Substitutions in a minibinder against a RidA family protein

The target was a RidA family protein from Gammaproteobacteria.

Target sequence: MHSKMIFLFTALMLAGCAQTAPTKITRYTINSWESDIGYAAVVQTGNTYHISGVTCGGPNYKEAVSVCYKELGGILARHQLTSQNVVKENIYALDIEALQQQIPVRKNFYVGSQFPAATWVQVSRLYSPEHLIEIELIAVK

Starting binder sequence: NPVDLDEIFPLMDELRELYRKGGLSAADNRRIDELIARLEPIADRLEAQLAAAGDDQPNEQEIRRNVLHGARGLIDDVRAKQQ

Backbone model:
Amino acid sequence: MHSKMIFLFTALMLAGCAQTAPTKITRYTINSWESDIGYAAVVQTGNTYHISGVTCGGPNYKEAVSVCYKELGGILARHQLTSQNVVKENIYALDIEALQQQIPVRKNFYVGSQFPAATWVQVSRLYSPEHLIEIELIAVK
Amino acid sequence: NPVDLDEIFPLMDELRELYRKGGLSAADNRRIDELIARLEPIADRLEAQLAAAGDDQPNEQEIRRNVLHGARGLIDDVRAKQQ
């Protein structure tokens, strides 16, 4: 008689081997100084955008925070993103208590109260010694 | 025709580079004046289009509003530095 029972299960080994292609990494620069110090304003990996820290100054924290968020809004807009795409925010400030007074300015940036995961810390110095605050974001499209 | 944001970004980029210089020469100030003269009418058109659009395409209007606010703020900052 015929061996008809052994045929059926040879195809199973191939079903588990699907692999994704490596994630493409794209780097975007805005200003000529970025290459001079080894900085890219935005690095995109797949649908994730890593936005380099923007440092801001001014006569007080209200002005510095406002300038930072206006600049970040413009960077997001270059990539067809809004504050609603932001999933992580890190803020580095010379004076954390002064930063805390600017929570209303910060909340206004995040349309519809779509707040990111957030870290806020005091530091002793930023890259530019005249600046008060640095903000970096991660956004997802 | 909607303002093309790609005509705004190069003007803002050059203006921002001039803003970040340590000091502004006479040639720098002339270039700043030229860039503002080009950028300001485009920002005026963008502002008018935002006012007319109402609630259509809220994500696109937020993007365009952020560009407008960035352009206006940069012009103000550069003019202050010229003083």
């Amino acid at each position: 008689m015929h061996s008809k029972m052994i045929f059926l299960f040879t195809a199973l080994m191939l079903a588990g081997c699907a692999q994704t292609a490596p994630t493409k990494i794209t780097r975007y620069t805005i200003n000529s100084w970025e290459s001079d110090i080894g900085y890219a304003a935005v690095v995109q990996t797949g649908n994730t955008y890593h936005i380099s820290g923007v440092t801001c100054g001014g006569p007080n924290y209200k002005e510095a925070v406002s300038v930072c968020y206006k600049e970040l809004g413009g960077i997001l807009a270059r990539h067809q993103l809004t504050s609603q795409n932001v999933v992580k925010e890190n803020i580095y400030a010379l004076d954390i208590e002064a930063l805390q007074q600017q929570i209303p300015v910060r909340k206004n940036f995040y349309v519809g109260s779509q707040f990111p995961a957030a870290t806020w810390v005091q530091v002793s110095r930023l890259y530019s010694p005249e600046h008060l605050i640095e903000i970096e974001l991660i956004a997802v499209k | 025709n909607p303002v093309d944001l790609d005509e705004i970004f190069p003007l803002m980029d050059e203006l921002r580079e001039l803003y970040r210089k340590g000091g502004l020469s006479a040639a720098d100030n002339r270039r700043i004046d030229e860039l503002i003269a080009r950028l300001e009418p485009i920002a005026d058109r963008l502002e008018a289009q935002l006012a007319a659009a109402g609630d259509d395409q809220p994500n696109e209007q937020e993007i365009r509003r952020n560009v407008l606010h960035g352009a206006r703020g940069l012009i103000d900052d550069v003019r202050a530095k010229q003083q």

Every structure and effect described here was computed, and none has been confirmed by experiment.

Following Arg16→Glu/Glu62→Val, in helices 1 and 3 of the binder, the design was predicted to bind the target more weakly. Neither the start nor this variant could be placed reliably on the target, so contacts could not explain the difference. The start remained the running best.

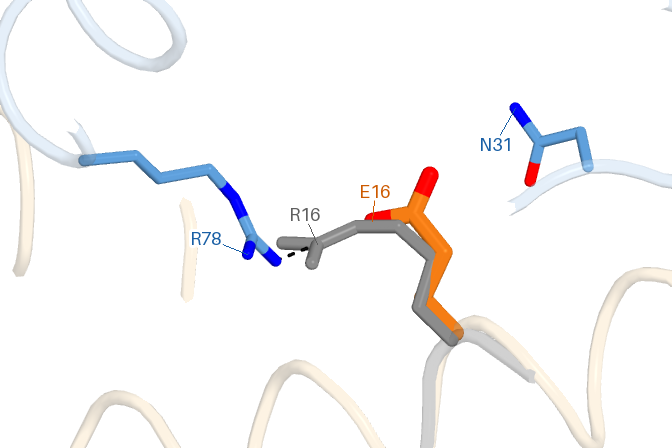
Arg16→Glu near target Asn31 and Arg78, with the old binder laid onto the new pose, the old side chain in gray, the new one in orange and target residues in blue. In every panel, a dashed line is a polar contact in that particular model; the text counts only contacts that most of the models share.

Predicted binding after Arg20→Met, in helix 1, improved. The binder now took up a defined position, with Met20 grazing target Trp33. An uncharged, greasy side chain probably suited that indole ring better than arginine had, although the contact was light. This variant became the running best.

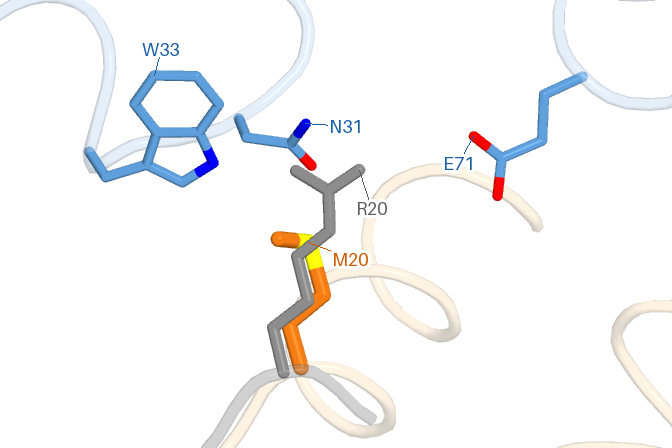
Arg20→Met with target Asn31, Trp33 and Glu71.

What His69→Glu/Asp77→Arg in helix 3 did to modelled binding was improve it, and both substitutions were kept. Glu69 only brushed target Lys70, as the histidine had. Asp77 had made no steady contact, whereas Arg77 lay against target Val67 and formed a salt bridge with target Glu71. Helix 1 also gained contacts: binder Asp13 met target Ile30 and made a backbone hydrogen bond to target Asn31, and binder Arg16 paired with target Glu71. Both new charges complemented their target neighbours, but neither substitution could be credited alone.

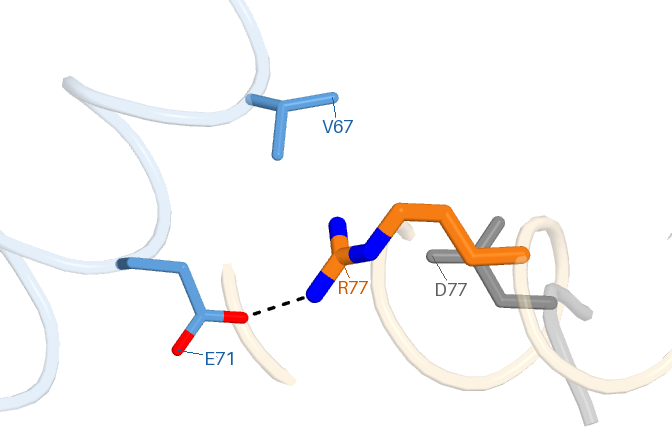
Asp77→Arg with target Val67 and Glu71.

Following Asp13→Tyr/Asn59→Val, the binder was predicted to bind far more weakly, and the pair was dropped. In helix 1, Asp13 had held a salt bridge to target Arg78 besides its contacts with target Ile30 and Asn31. In helix 3, Asn59 had only skimmed target Thr82 and Gln84. The variant had no reliable placement. Trading the small acid for a bulky ring seemed the likelier cause, though the trial did not isolate it.

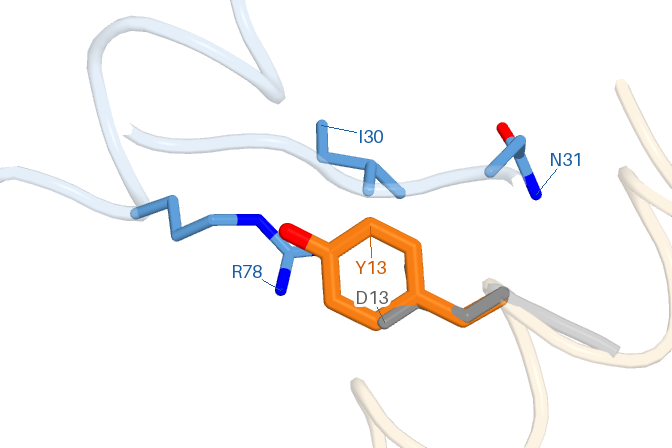
Asp13→Tyr, laid onto the earlier design's pose, with target Ile30, Asn31 and Arg78.

Computed binding after Glu62→Met deteriorated sharply. Binder Glu62 had rested against target loop residues Thr82 and Val111 while hydrogen bonding to both the backbone and side chain of target Ser83. With methionine, the binding mode became uncertain. Methionine has similar reach but no carboxylate, which suggested that those hydrogen bonds mattered more than filling the space. Glu62 stayed.

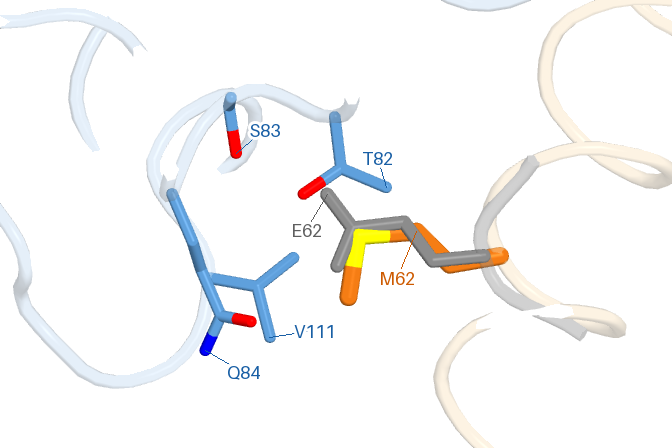
Glu62→Met with target Thr82, Ser83, Gln84 and Val111.

The effect of Ile63→Arg, in helix 3, was to reduce predicted binding greatly. The isoleucine had nestled among target Ala77, Gln80 and Thr82, where a helix runs into a loop, and the arginine variant found no convincing fit. A long, charged side chain was presumably hard to accommodate where a compact hydrophobic one had sat. Ile63 was retained.

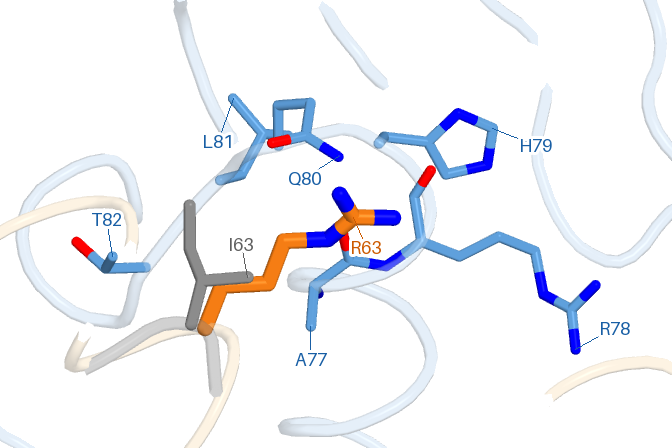
Ile63→Arg, laid onto the earlier design's pose, with target residues Ala77 through Thr82.

Following Glu62→Ile/Glu69→Leu, the binder was expected to bind far more weakly, and neither substitution was kept. Its position on the target was no longer well defined. Isoleucine could not reproduce the hydrogen bonds to target Ser83, and leucine removed a negative charge near target Lys70. Given the methionine result, losing Glu62 may have been enough, leaving the cost of Leu69 unknown.

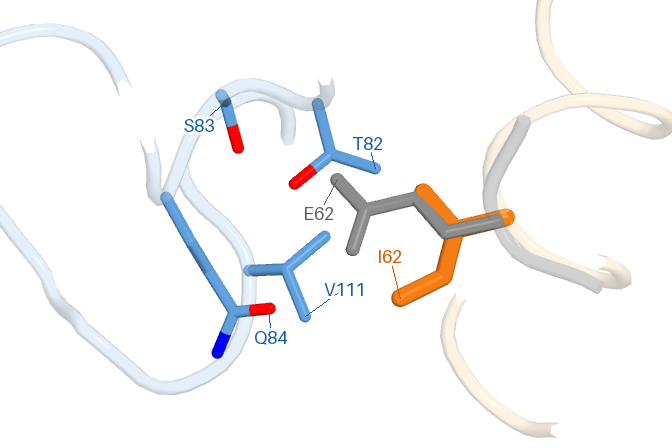
Glu62→Ile with target Thr82, Ser83, Gln84 and Val111.

Modelled binding after Met20→Phe improved. Both side chains lay against target Trp33, so the partner was unchanged. A flat, rigid ring plausibly offered the indole a better surface than flexible methionine did. Phe20 joined the running best.

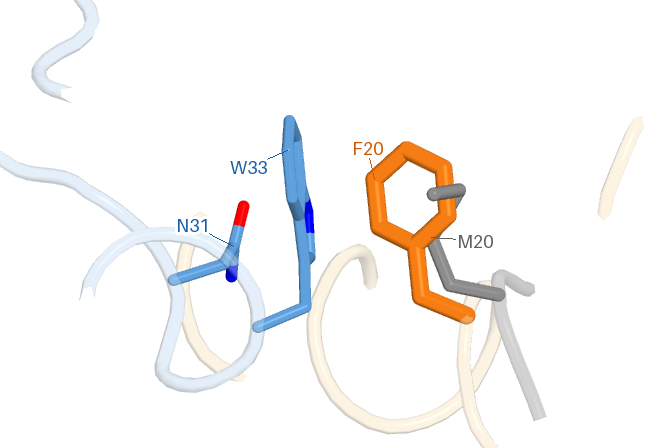
Met20→Phe with target Asn31 and Trp33.

What Asn59→Arg/Glu62→Arg did to predicted binding was reduce it severely, and the pair was discarded. Two long cations replaced the residues that had faced target Thr82, Ser83 and Gln84, and no dependable complex emerged. This again fitted a need for the Glu62 carboxylate, although Arg59 may have contributed.

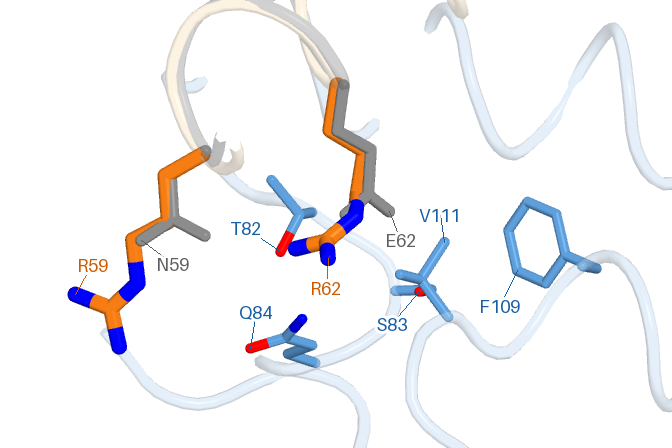
Asn59→Arg/Glu62→Arg, laid onto the earlier design's pose, with target Thr82, Ser83, Gln84, Phe109 and Val111.

Following Arg16→Ile, the binder was predicted to bind more weakly. Arg16 had leaned on target Asn31 and formed a salt bridge with target Glu71, while sitting near the like charge of target Arg78. Isoleucine contacted target Ile30 and Asn31 and escaped that repulsion, but gave up the salt bridge. The ion pair was apparently worth more, and Arg16 stayed.

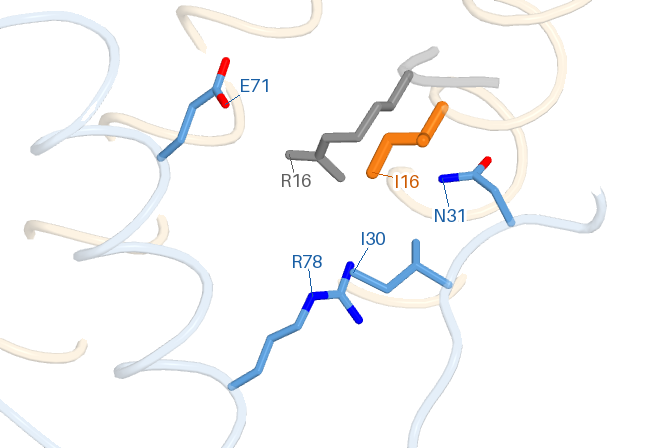
Arg16→Ile with target Ile30, Asn31, Glu71 and Arg78.

Computed binding after Phe20→Tyr remained comparable. Tyrosine sat against target Trp33 just as phenylalanine had, suggesting that the ring did the work and the hydroxyl added little. The running best kept Phe20.

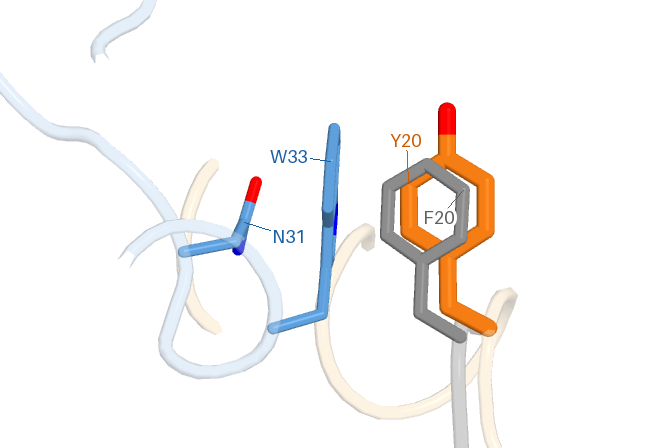
Phe20→Tyr with target Asn31 and Trp33.

Relative to the running best, Glu69→Asp improved predicted binding and was carried forward. Either acid made only glancing contact with target Lys70, so the contacts did not explain the gain. The shorter side chain may have held the same charge near the lysine with less flexibility.

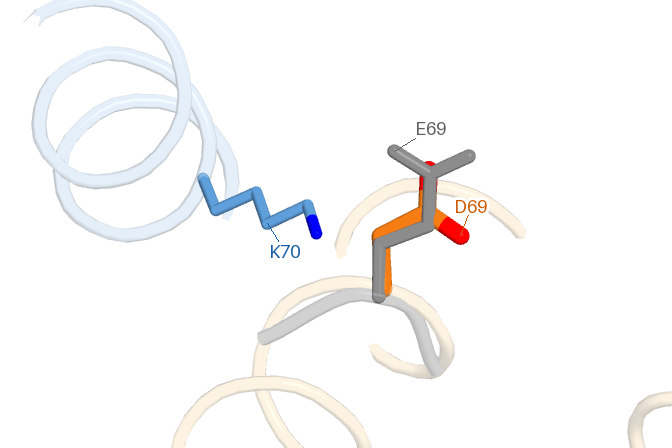
Glu69→Asp with target Lys70.

Following Arg16→Thr, the modelled binder bound far more weakly. Threonine scarcely reached target Ile30 and Asn31, and the salt bridge to target Glu71 was gone. The losses spread: binder Asp13 and Glu17 lost their hydrogen bonds to target Asn31, and binder Arg77 came away from target Val67. Arg16, which was retained, thus seemed to support a wider network. The larger isoleucine had perhaps compensated in part through packing that threonine could not supply.

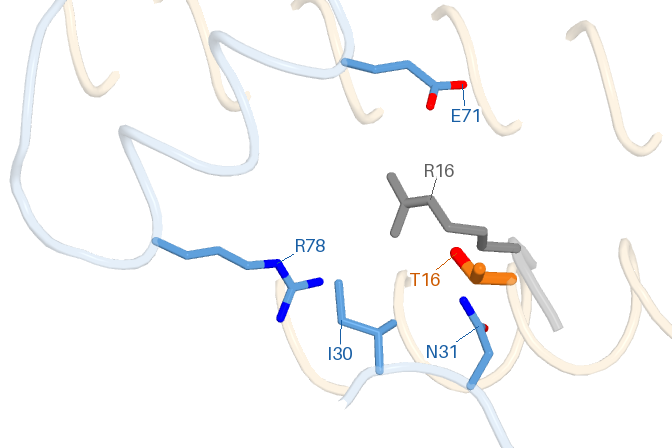
Arg16→Thr with target Ile30, Asn31, Glu71 and Arg78.

Predicted binding after Gly70→Ala, in helix 3, improved greatly, and the alanine was kept. Glycine had lightly touched target Lys70, and alanine added a similarly light contact with target Gly74. Binder Arg16 also gained a hydrogen bond to target Asn31 and no longer lay close to target Arg78. Alanine favors helices far more than glycine does, so the methyl group may have steadied helix 3 and subtly reseated the binder.

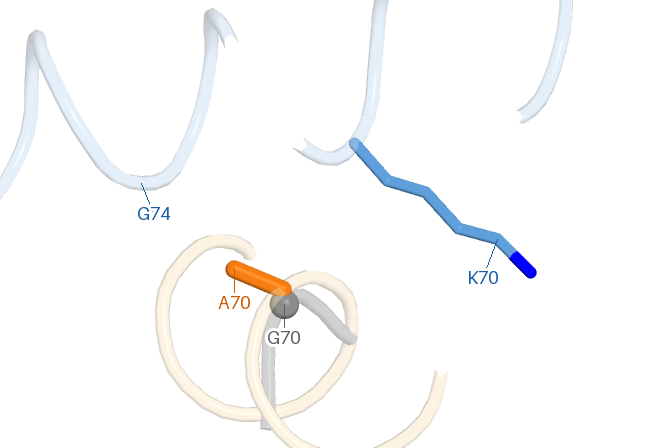
Gly70→Ala with target Lys70 and Gly74.

What Asp69→Pro did to computed binding was reduce it drastically. The aspartate had been just within reach of target Lys70, whereas the proline variant could not be placed with any certainty. Proline removes both the charge and a backbone hydrogen bond donor, and probably distorted helix 3. Asp69 stayed.

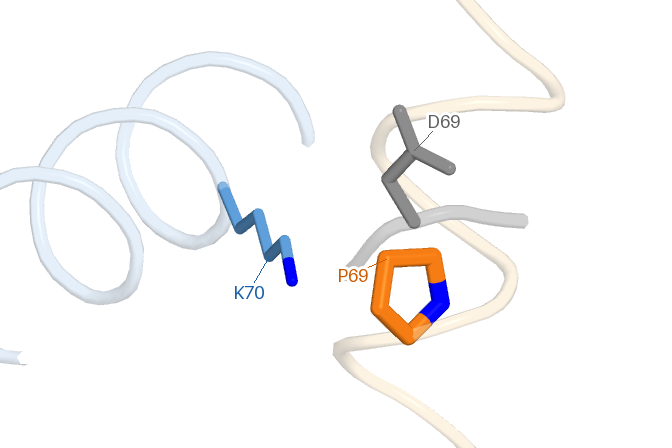
Asp69→Pro with target Lys70.

Following Gln61→Val/Gly73→Ser, both in helix 3, the binder was predicted to bind more strongly, and the pair was adopted. Position 61 made no consistent target contact before or after. Ser73 settled against target Lys70, which the glycine had only grazed, while binder Arg77 lost its packing against target Glu71 but kept the salt bridge. The serine offered the more visible explanation, though an indirect effect of Val61 could not be excluded.

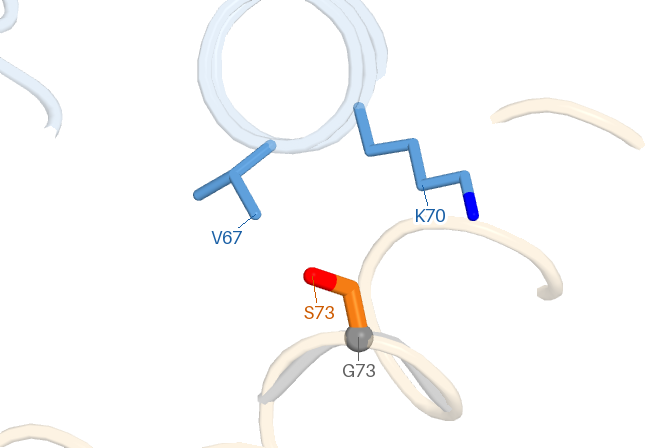
Gly73→Ser in the binder with target Val67 and Lys70.

That variant was the best overall, with a confidently modelled interface and far better predicted binding than the start. It carried Arg20→Phe/Gln61→Val/His69→Asp/Gly70→Ala/Gly73→Ser/Asp77→Arg.

Final binder sequence: NPVDLDEIFPLMDELRELYFKGGLSAADNRRIDELIARLEPIADRLEAQLAAAGDDQPNEVEIRRNVLDAARSLIDRVRAKQQ

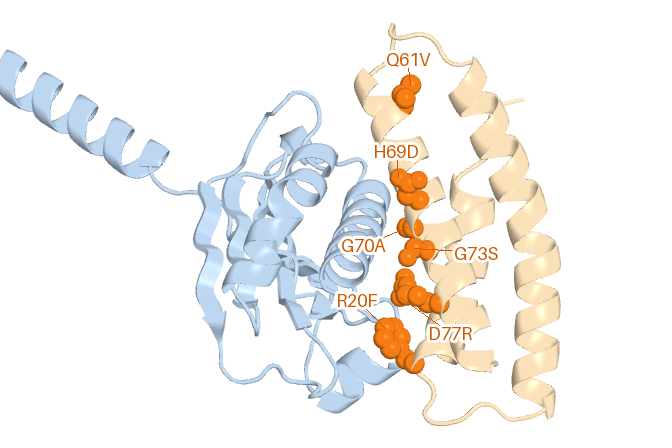
The final complex, with the target in pale blue, the binder in pale orange and side chains that differ from the start as orange spheres.

Against this target, the predictions favored an interface carried by two binder helices. On helix 1, they favored an aromatic ring at position 20 against target Trp33 and arginine at 16 reaching target Asn31 and Glu71. The best design also kept an acid at 13 paired with target Arg78. Binder Phe9 lay against that same arginine and binder Glu17 hydrogen bonded to target Asn31 and Ser32, though neither was varied.

On helix 3, the predictions favored glutamate at 62 for target Ser83, a compact hydrophobic residue at 63 beside target Ala77, aspartate at 69 by target Lys70, and alanine over glycine at 70. Serine at 73 and arginine at 77, facing target Lys70 and Glu71 respectively, were supported only by paired substitutions, and binder Asn66, against target Gly73, went untested. The changes to avoid, by these predictions, were removing the charge at 16 or 62, putting arginine at 63 or proline at 69, and probably replacing the acid at 13 with a bulky ring.